Design review of a minibinder against a Sporosarcina DnaJC28 domain protein

The starting design is a 70-residue minibinder of three helices, which meets its target mainly through helices 2 and 3. The target is a DnaJ homologue subfamily C member 28 conserved domain-containing protein from Sporosarcina, possibly just one domain of it.

Target sequence: MENLKGFGKPLPKEYFSGDTFQHFQRIAKDAGYKPHWLKLQHEIFALVQKIDEDSLNEERAELEKRVETVNEKIAEHNKHCPPPMLKGRISLETLDRAKEIWK

Starting design: SPDDEYIERILAGLPEPYRRVVDKILRRERKKYKRMLRRKGYSPKEVERKGEELVYSLFMKFMEILNRMN

The two are predicted to dock like this:
């Protein structure tokens, strides 16, 4: 079965890209924007990092509230992202994993 | 079509006219790649799978470039 974890795999050796990446660069330059779901990925990562940084110095109840706020943003991300970019909710118990996934 | 739904889905957040241009590039490159795979004797099932994988890889490269420029 297709492994969605492999989204963004290296290009196959048999593939010759030609000038495709130069085309992508011109399109990206002309567009001058990021999709909303990509902006949310960056925001979620920053918040996860901050929760991790604060985890030894804050009460668990406060950290849980911050995790719930992040999970609301994750739900919003998942509404707009391409299906291969779907990502799961986080918890304080899975924070190290979350930092890897949302990086 | 159902076979192309994944392309439409990954491009949904990209505004026109850029969506149309990227769509054309992805479909063109997939078609060229599938044709090459068929000439090398890959089965129809492998051709479809590898074609889809190429589209995802190219799209992620585009997203990397987008991210770098903003």
């Amino acid at each position: 079965m297709e492994n969605l974890k492999g989204f963004g795999k290296p290009l196959p050796k048999e593939y010759f890209s030609g000038d495709t990446f130069q085309h992508f660069q011109r399109i990206a330059k002309d567009a001058g924007y990021k999709p909303h779901w990509l902006k949310l990925q960056h925001e979620i990562f920053a918040l996860v990092q901050k929760i991790d940084e604060d985890s030894l110095n804050e009460e668990r109840a406060e950290l849980e509230k911050r995790v719930e706020t992040v999970n609301e943003k994750i739900a919003e991300h998942n509404k707009h992202c391409p299906p291969p970019m779907l990502k799961g909710r986080i918890s304080l118990e899975t924070l190290d994993r979350a930092k890897e996934i949302w990086k | 079509s159902p076979d192309d739904e994944y392309i439409e889905r990954i491009l949904a957040g990209l505004p026109e006219p850029y969506r149309r241009v990227v769509d054309k590039i992805l479909r063109r490159e997939r078609k060229k790649y599938k044709r090459m795979l068929r000439r090398k004797g890959y089965s129809p099932k492998e051709v479809e799978r590898k074609g889809e994988e190429l589209v995802y890889s190219l799209f992620m490269k585009f997203m990397e470039i987008l991210n770098r420029m903003n």

Binder helices 2 and 3 cover a target helix bearing Phe21, Phe24 and Ile27, along with the target loop from Lys9 to Tyr15. Helices 1 and 3 reach the target's proline-rich stretch, Pro82 to Met85. All structures and outcomes here are computed predictions, with nothing measured. Each mutant is built on the template, the best design so far, and residues are the binder's unless assigned to the target.

1. E52R/Y56V changes helix 3, where Glu52 has no lasting partner and Tyr56 rests on target Pro84. What the pair does to predicted binding is strengthen it greatly, and the mutant becomes the template. Val56 meets target Gly6 and Phe7, and Asp3 and Tyr6 also reach that phenylalanine, while Arg52 stays free. The smaller valine may make room for this target loop, though neither mutation is tested alone.

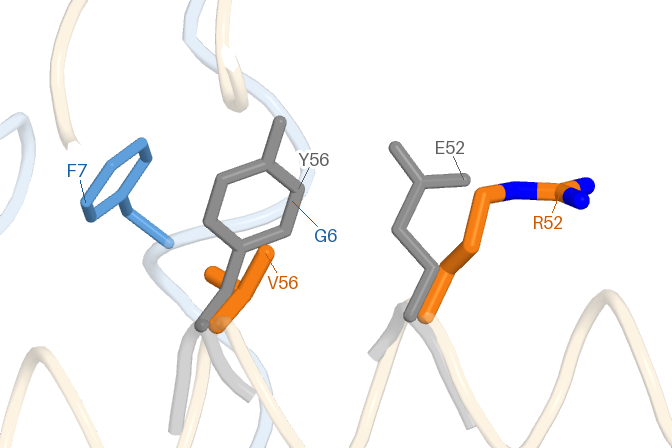
Y56V and E52R near target Gly6 and Phe7, with the old binder laid onto the new pose, old side chains gray, new ones orange and target residues blue. Only one of the repeated predictions is pictured each time, with dashes for its possible hydrogen bonds; the discussion ignores those that don't recur across predictions.

2. L37K/L66F alters Leu37, which grazes target Glu14, and Leu66, which lies against target Ala28 and Pro35. In this model, the pair appears to leave the binder far worse at binding. The mutant cannot be placed reliably, so crowding by the larger ring at 66 is only a guess.

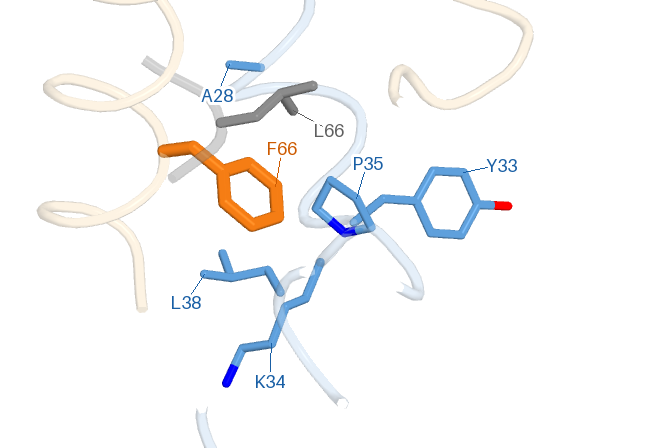
L66F among target Ala28, Tyr33, Pro35 and Leu38.

3. D3F/I65K replaces Asp3, which touches target Leu4 and Phe7 and hydrogen-bonds to the target Gly6 backbone, and Ile65, which contacts target Phe24 and Gln25. This mutant is predicted to bind much more loosely. The pose shifts, Phe3 finds no partner, and Lys65 trades target Phe24 for Phe21. Losing a helix 1 anchor and putting charge beside aromatic rings could both contribute.

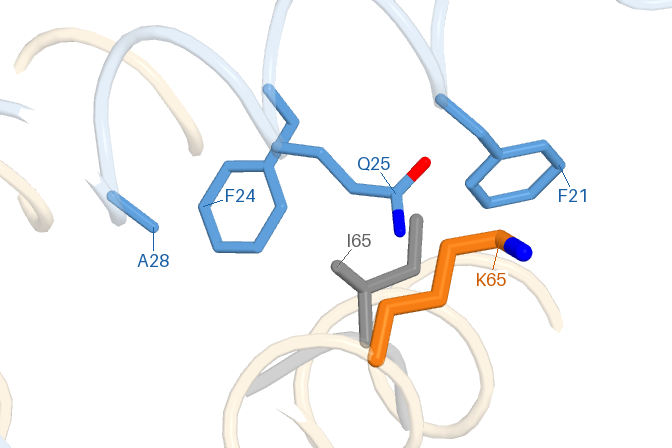
I65K beside target Phe21, Phe24 and Gln25.

4. V56R/I65M changes Val56, next to target Gly6 and Phe7, and Ile65, on target Phe24 and Gln25. Judged against the template, the modelled hold is looser. Met65 adds target Phe21, but Arg56 keeps only target Phe7, and helix 1 loses hydrogen bonds to target His80 and Tyr33. A long, charged residue may fit position 56 less well than valine.

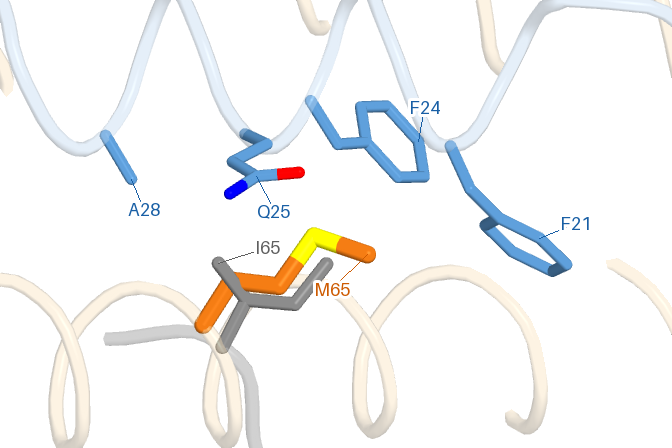
I65M beside target Phe21, Phe24 and Gln25.

5. V21G/F62M alters Val21, which leans on target Ile27, and Phe62, which covers target Phe24, Ile27 and Ala28. Applied to the template, the pair strongly favors predicted binding and is carried forward. The binder shifts: Met62 lies against target Phe21 and Phe24, Gly21 only brushes target Ile27, and the Gly13 backbone bonds to target Trp37, while Asp3 and Tyr6 leave target Phe7. Less bulk and a flexible methionine may together let the binder settle around the target helix.

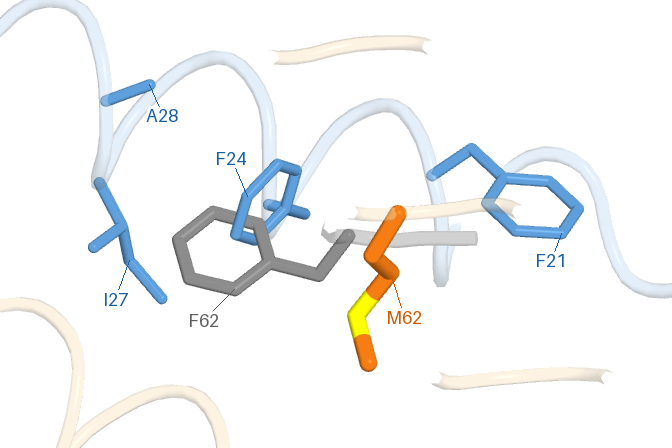
F62M with target Phe21, Phe24, Ile27 and Ala28.

6. E29L/L54N replaces Glu29, hydrogen-bonded to target Tyr15 and Thr20, and Leu54, seated on target Pro12 and Tyr15. In this mutant, predicted recognition of the target is far poorer. No dependable pose emerges. Leucine cannot make glutamate's side-chain hydrogen bonds and asparagine is a poor hydrophobic partner, so either could undo the grip on target Tyr15.

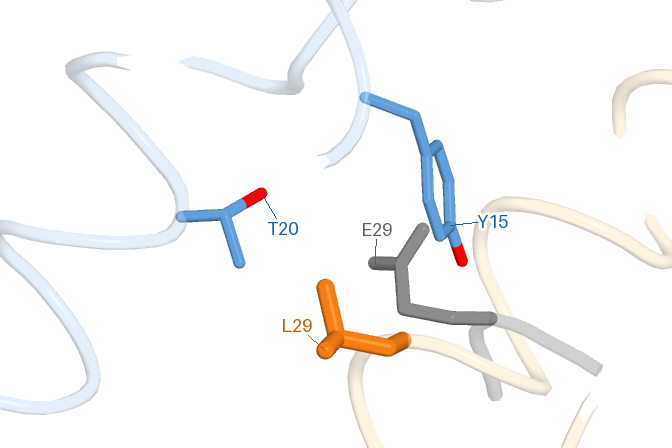
E29L with target Tyr15 and Thr20.

7. M60F/M62V exchanges Met60, on target Pro84 and Met85, and Met62, on target Phe21 and Phe24. The computed effect is to weaken binding greatly. Both new residues keep the same partners, so those contacts do not explain the loss. A rigid ring or a short branched chain may follow these surfaces less closely than methionine.

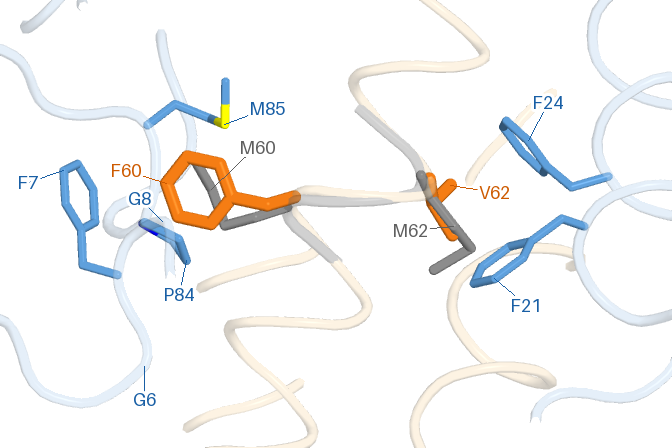
M60F and M62V with target Phe21, Phe24, Pro84 and Met85.

8. I25Y/L54Y puts tyrosines in place of Ile25, against target His23 and Phe24, and Leu54, against target Pro12 and Tyr15. In the model, the binder appears much worse at binding. Its placement becomes uncertain, perhaps because one or both sites lack room for a ring.

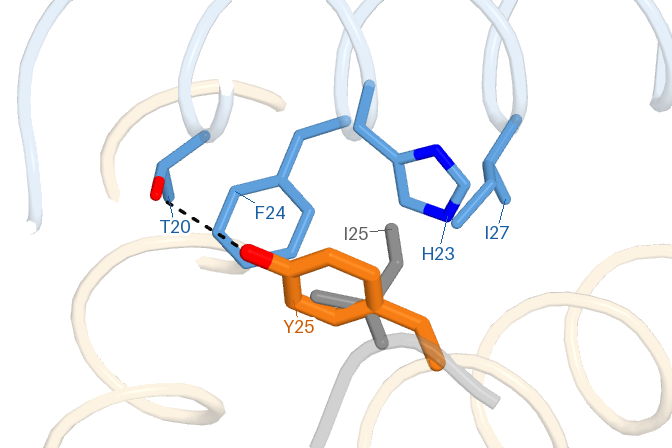
I25Y near target Thr20, His23, Phe24 and Ile27.

9. I10L/Y18L changes Ile10, on target Pro84, and Tyr18, which nestles among target Phe24, Ala28, Ala31, Tyr33 and Pro35 and bonds to the target Tyr33 backbone. The mutant is expected to bind far more loosely. Leu10 keeps its proline contact, while Leu18 reaches only target Phe24 and Ala28. Losing tyrosine's reach and hydroxyl is a likely cause, though I10L may share the blame.

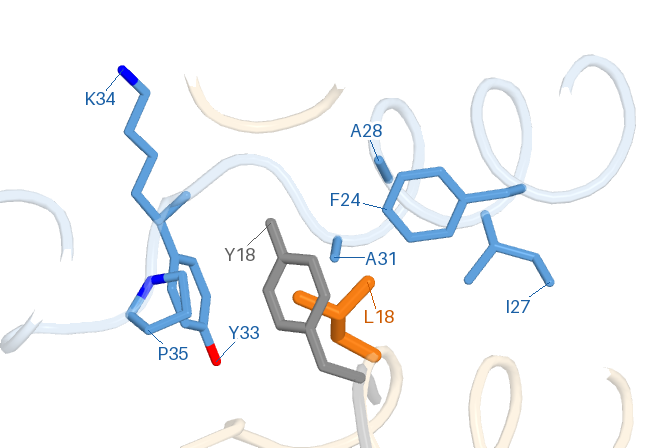
Y18L among target Phe24, Ala28, Ala31, Tyr33 and Pro35.

10. R28K/M62F alters Arg28, which skims target Thr20 and His23, and restores phenylalanine in place of Met62, on target Phe21 and Phe24. Compared with the template, the predicted hold is looser. Lys28 has no regular partner, Phe62 returns to target Phe24, Ile27 and Ala28, and Tyr18 and Val22 lose target Phe24. The ring seems to compete with its neighbors for that surface.

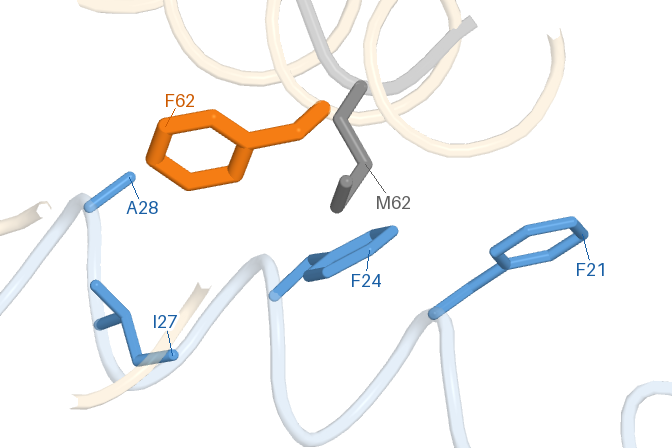
M62F with target Phe21, Phe24, Ile27 and Ala28.

11. Y6Q/I25R replaces Tyr6, touching target Leu4, and Ile25, touching target His23 and Phe24. The pair is roughly binding-neutral in the prediction, and the template stays. Gln6 disengages, while Arg25 forms a salt bridge with target Asp19 and a hydrogen bond with target Thr20. These polar links may offset the lost hydrophobic contact.

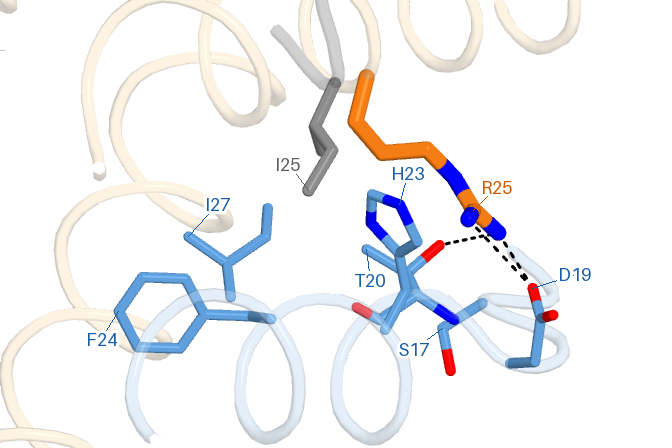
I25R near target Asp19, Thr20, His23 and Phe24.

12. R30M/K61M changes Arg30, which makes no consistent contact, and Lys61, which lies along target Phe21. Modelled recognition of the target is better, and this mutant becomes the template. Met61 spans target Leu11 and Phe21, while Met30 remains unengaged. An uncharged chain plausibly suits this greasy patch better than lysine, although R30M may also contribute.

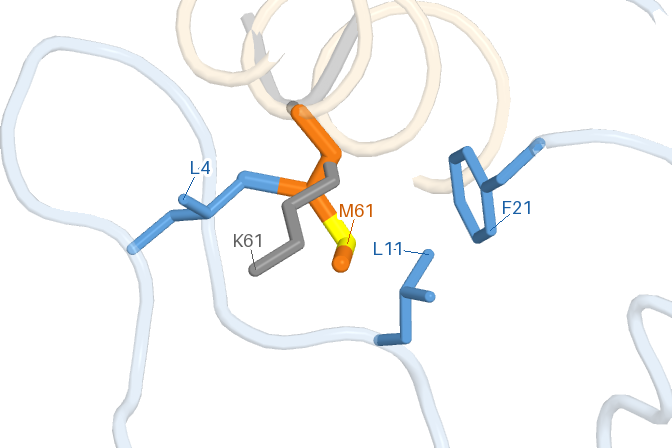
K61M with target Leu4, Leu11 and Phe21.

13. I10L/L58M alters Ile10, on target Pro84, and Leu58, tucked among target Leu11, Tyr15 and Phe21. What this does to computed binding is weaken it sharply. The binder docks differently, with Met58 on target Phe24 and Leu10 out of contact. Leucine's branched shape at 58 may help fix the pose, but I10L is again a possible cause.

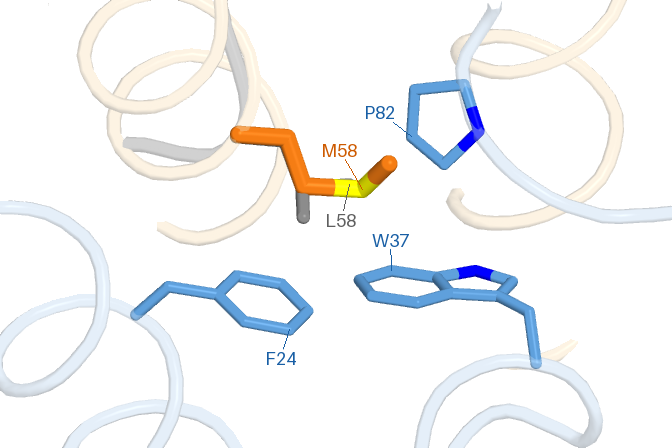
L58M near target Phe24, Trp37 and Pro82, with the old binder laid onto the new pose.

14. G13A/P15M changes the first loop, where the Gly13 backbone bonds to target Trp37 and Pro15 sits against target Tyr33 and Pro35. In this model, the pair leaves the binder far worse at binding. No trustworthy arrangement is found. The turn may depend on glycine's backbone freedom, proline's rigidity or both.

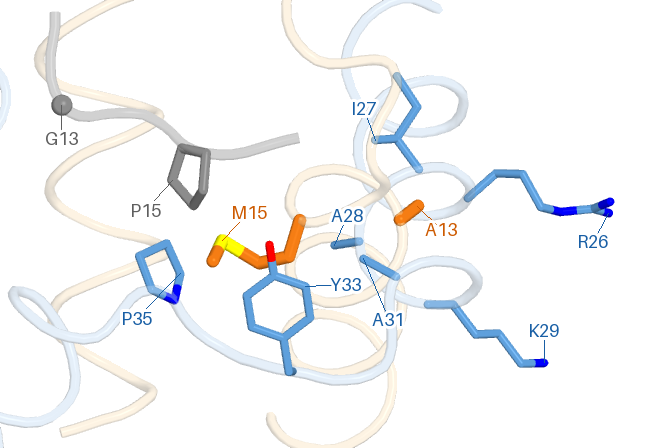
P15M and G13A near target Ala31, Tyr33 and Pro35, with the mutant laid onto the earlier design's pose.

15. R9Y/M61Q replaces Arg9, in glancing contact with target Pro83, and Met61, on target Leu11 and Phe21. The mutant is predicted to bind about as well as the template, which is retained. Tyr9 rests on target Pro83 and Gln61 keeps methionine's partners, suggesting that a neutral chain of similar length can serve at 61.

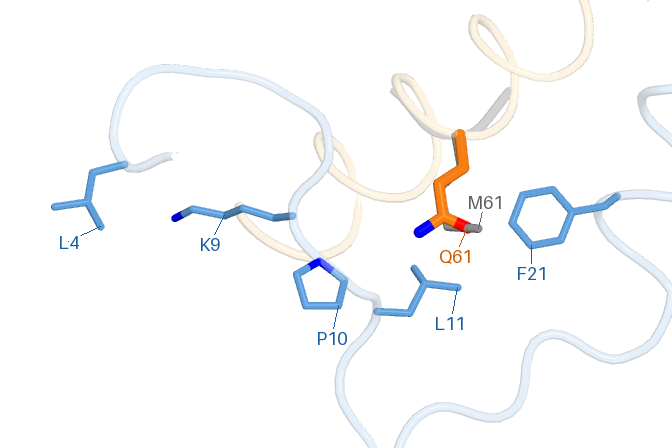
M61Q with target Lys9, Pro10, Leu11 and Phe21.

16. E16Q/L58F alters Glu16, whose backbone bonds to target Tyr33, and Leu58, among target Leu11, Tyr15 and Phe21. Against the template, the computed hold is far looser. The binder adopts another pose, with Phe58 on target Phe24, Trp37 and Pro82 and Gln16 detached. As with methionine at 58, the original niche is abandoned, which suggests a preference for leucine's shape.

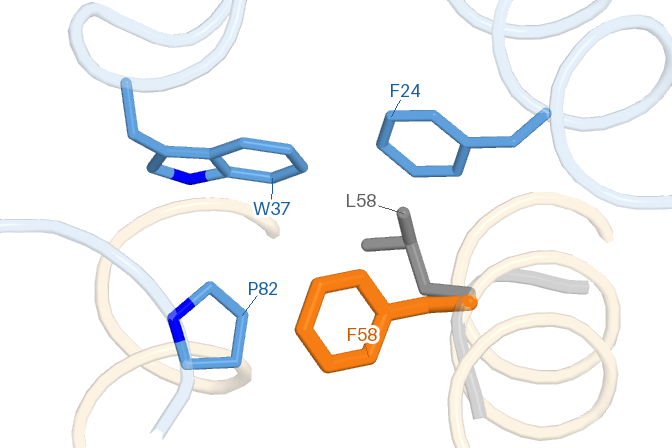
L58F near target Phe24, Trp37 and Pro82, with the old binder laid onto the new pose.

17. V22W/F59L changes Val22, on target Phe24, and Phe59, across target Pro82, Pro84 and Met85. Applied to the template, the pair strongly disfavors predicted binding. Trp22 adds target Ile27, but Tyr18 loses target Phe24 and Leu59 falls short of target Met85. Crowding at 22 and underfilling at 59 are both plausible.

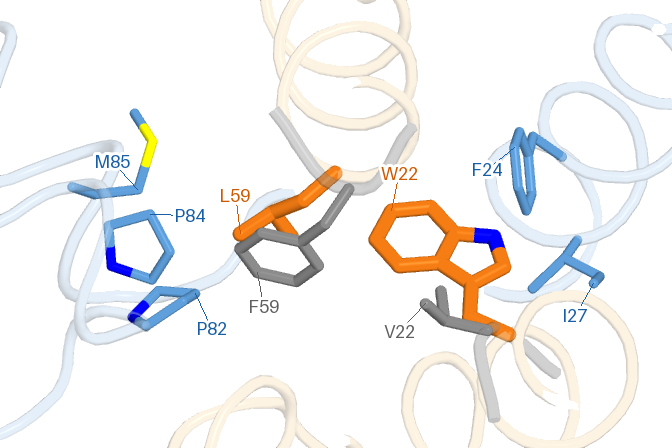
F59L and V22W with target Phe24, Ile27, Pro82, Pro84 and Met85.

The best design is mutant 12, which carries E52R/Y56V, V21G/F62M and R30M/K61M. It is predicted to bind far better than the start, with a confidently modelled interface.

Final design: SPDDEYIERILAGLPEPYRRGVDKILRREMKKYKRMLRRKGYSPKEVERKGRELVVSLFMMMMEILNRMN

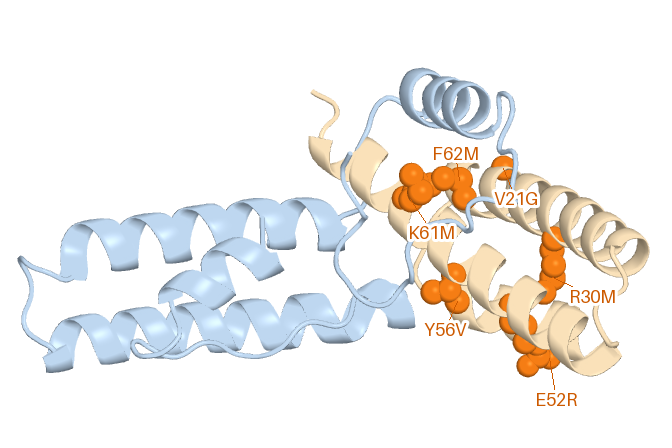
The whole final complex, with the target pale blue, the binder pale orange and side chains that differ from the start as orange spheres.

The predictions favor a closely fitted hydrophobic face on helix 3. Leu58 fills the niche formed by target Leu11, Tyr15 and Phe21, with a neutral methionine or glutamine at 61 alongside. Flexible Met62 and Ile65 cover target Phe21 and Phe24, while Phe59 and Met60 meet target Pro84 and Met85. At one edge, Tyr18 and the Gly13 to Pro15 turn engage the target around Tyr33. At the other, polar Glu29 and aliphatic Leu54 hold target Tyr15. Position 25 appears to accept isoleucine or an arginine that reaches target Asp19.

The predictions argue against large rings at 22, 25, 54, 58, 60, 62 and 66, valine at 62, positive charge at 56 or 65, and removing the hydrogen-bonding groups at 18 and 29. Because every mutant carries paired mutations, these preferences for single positions remain inferences.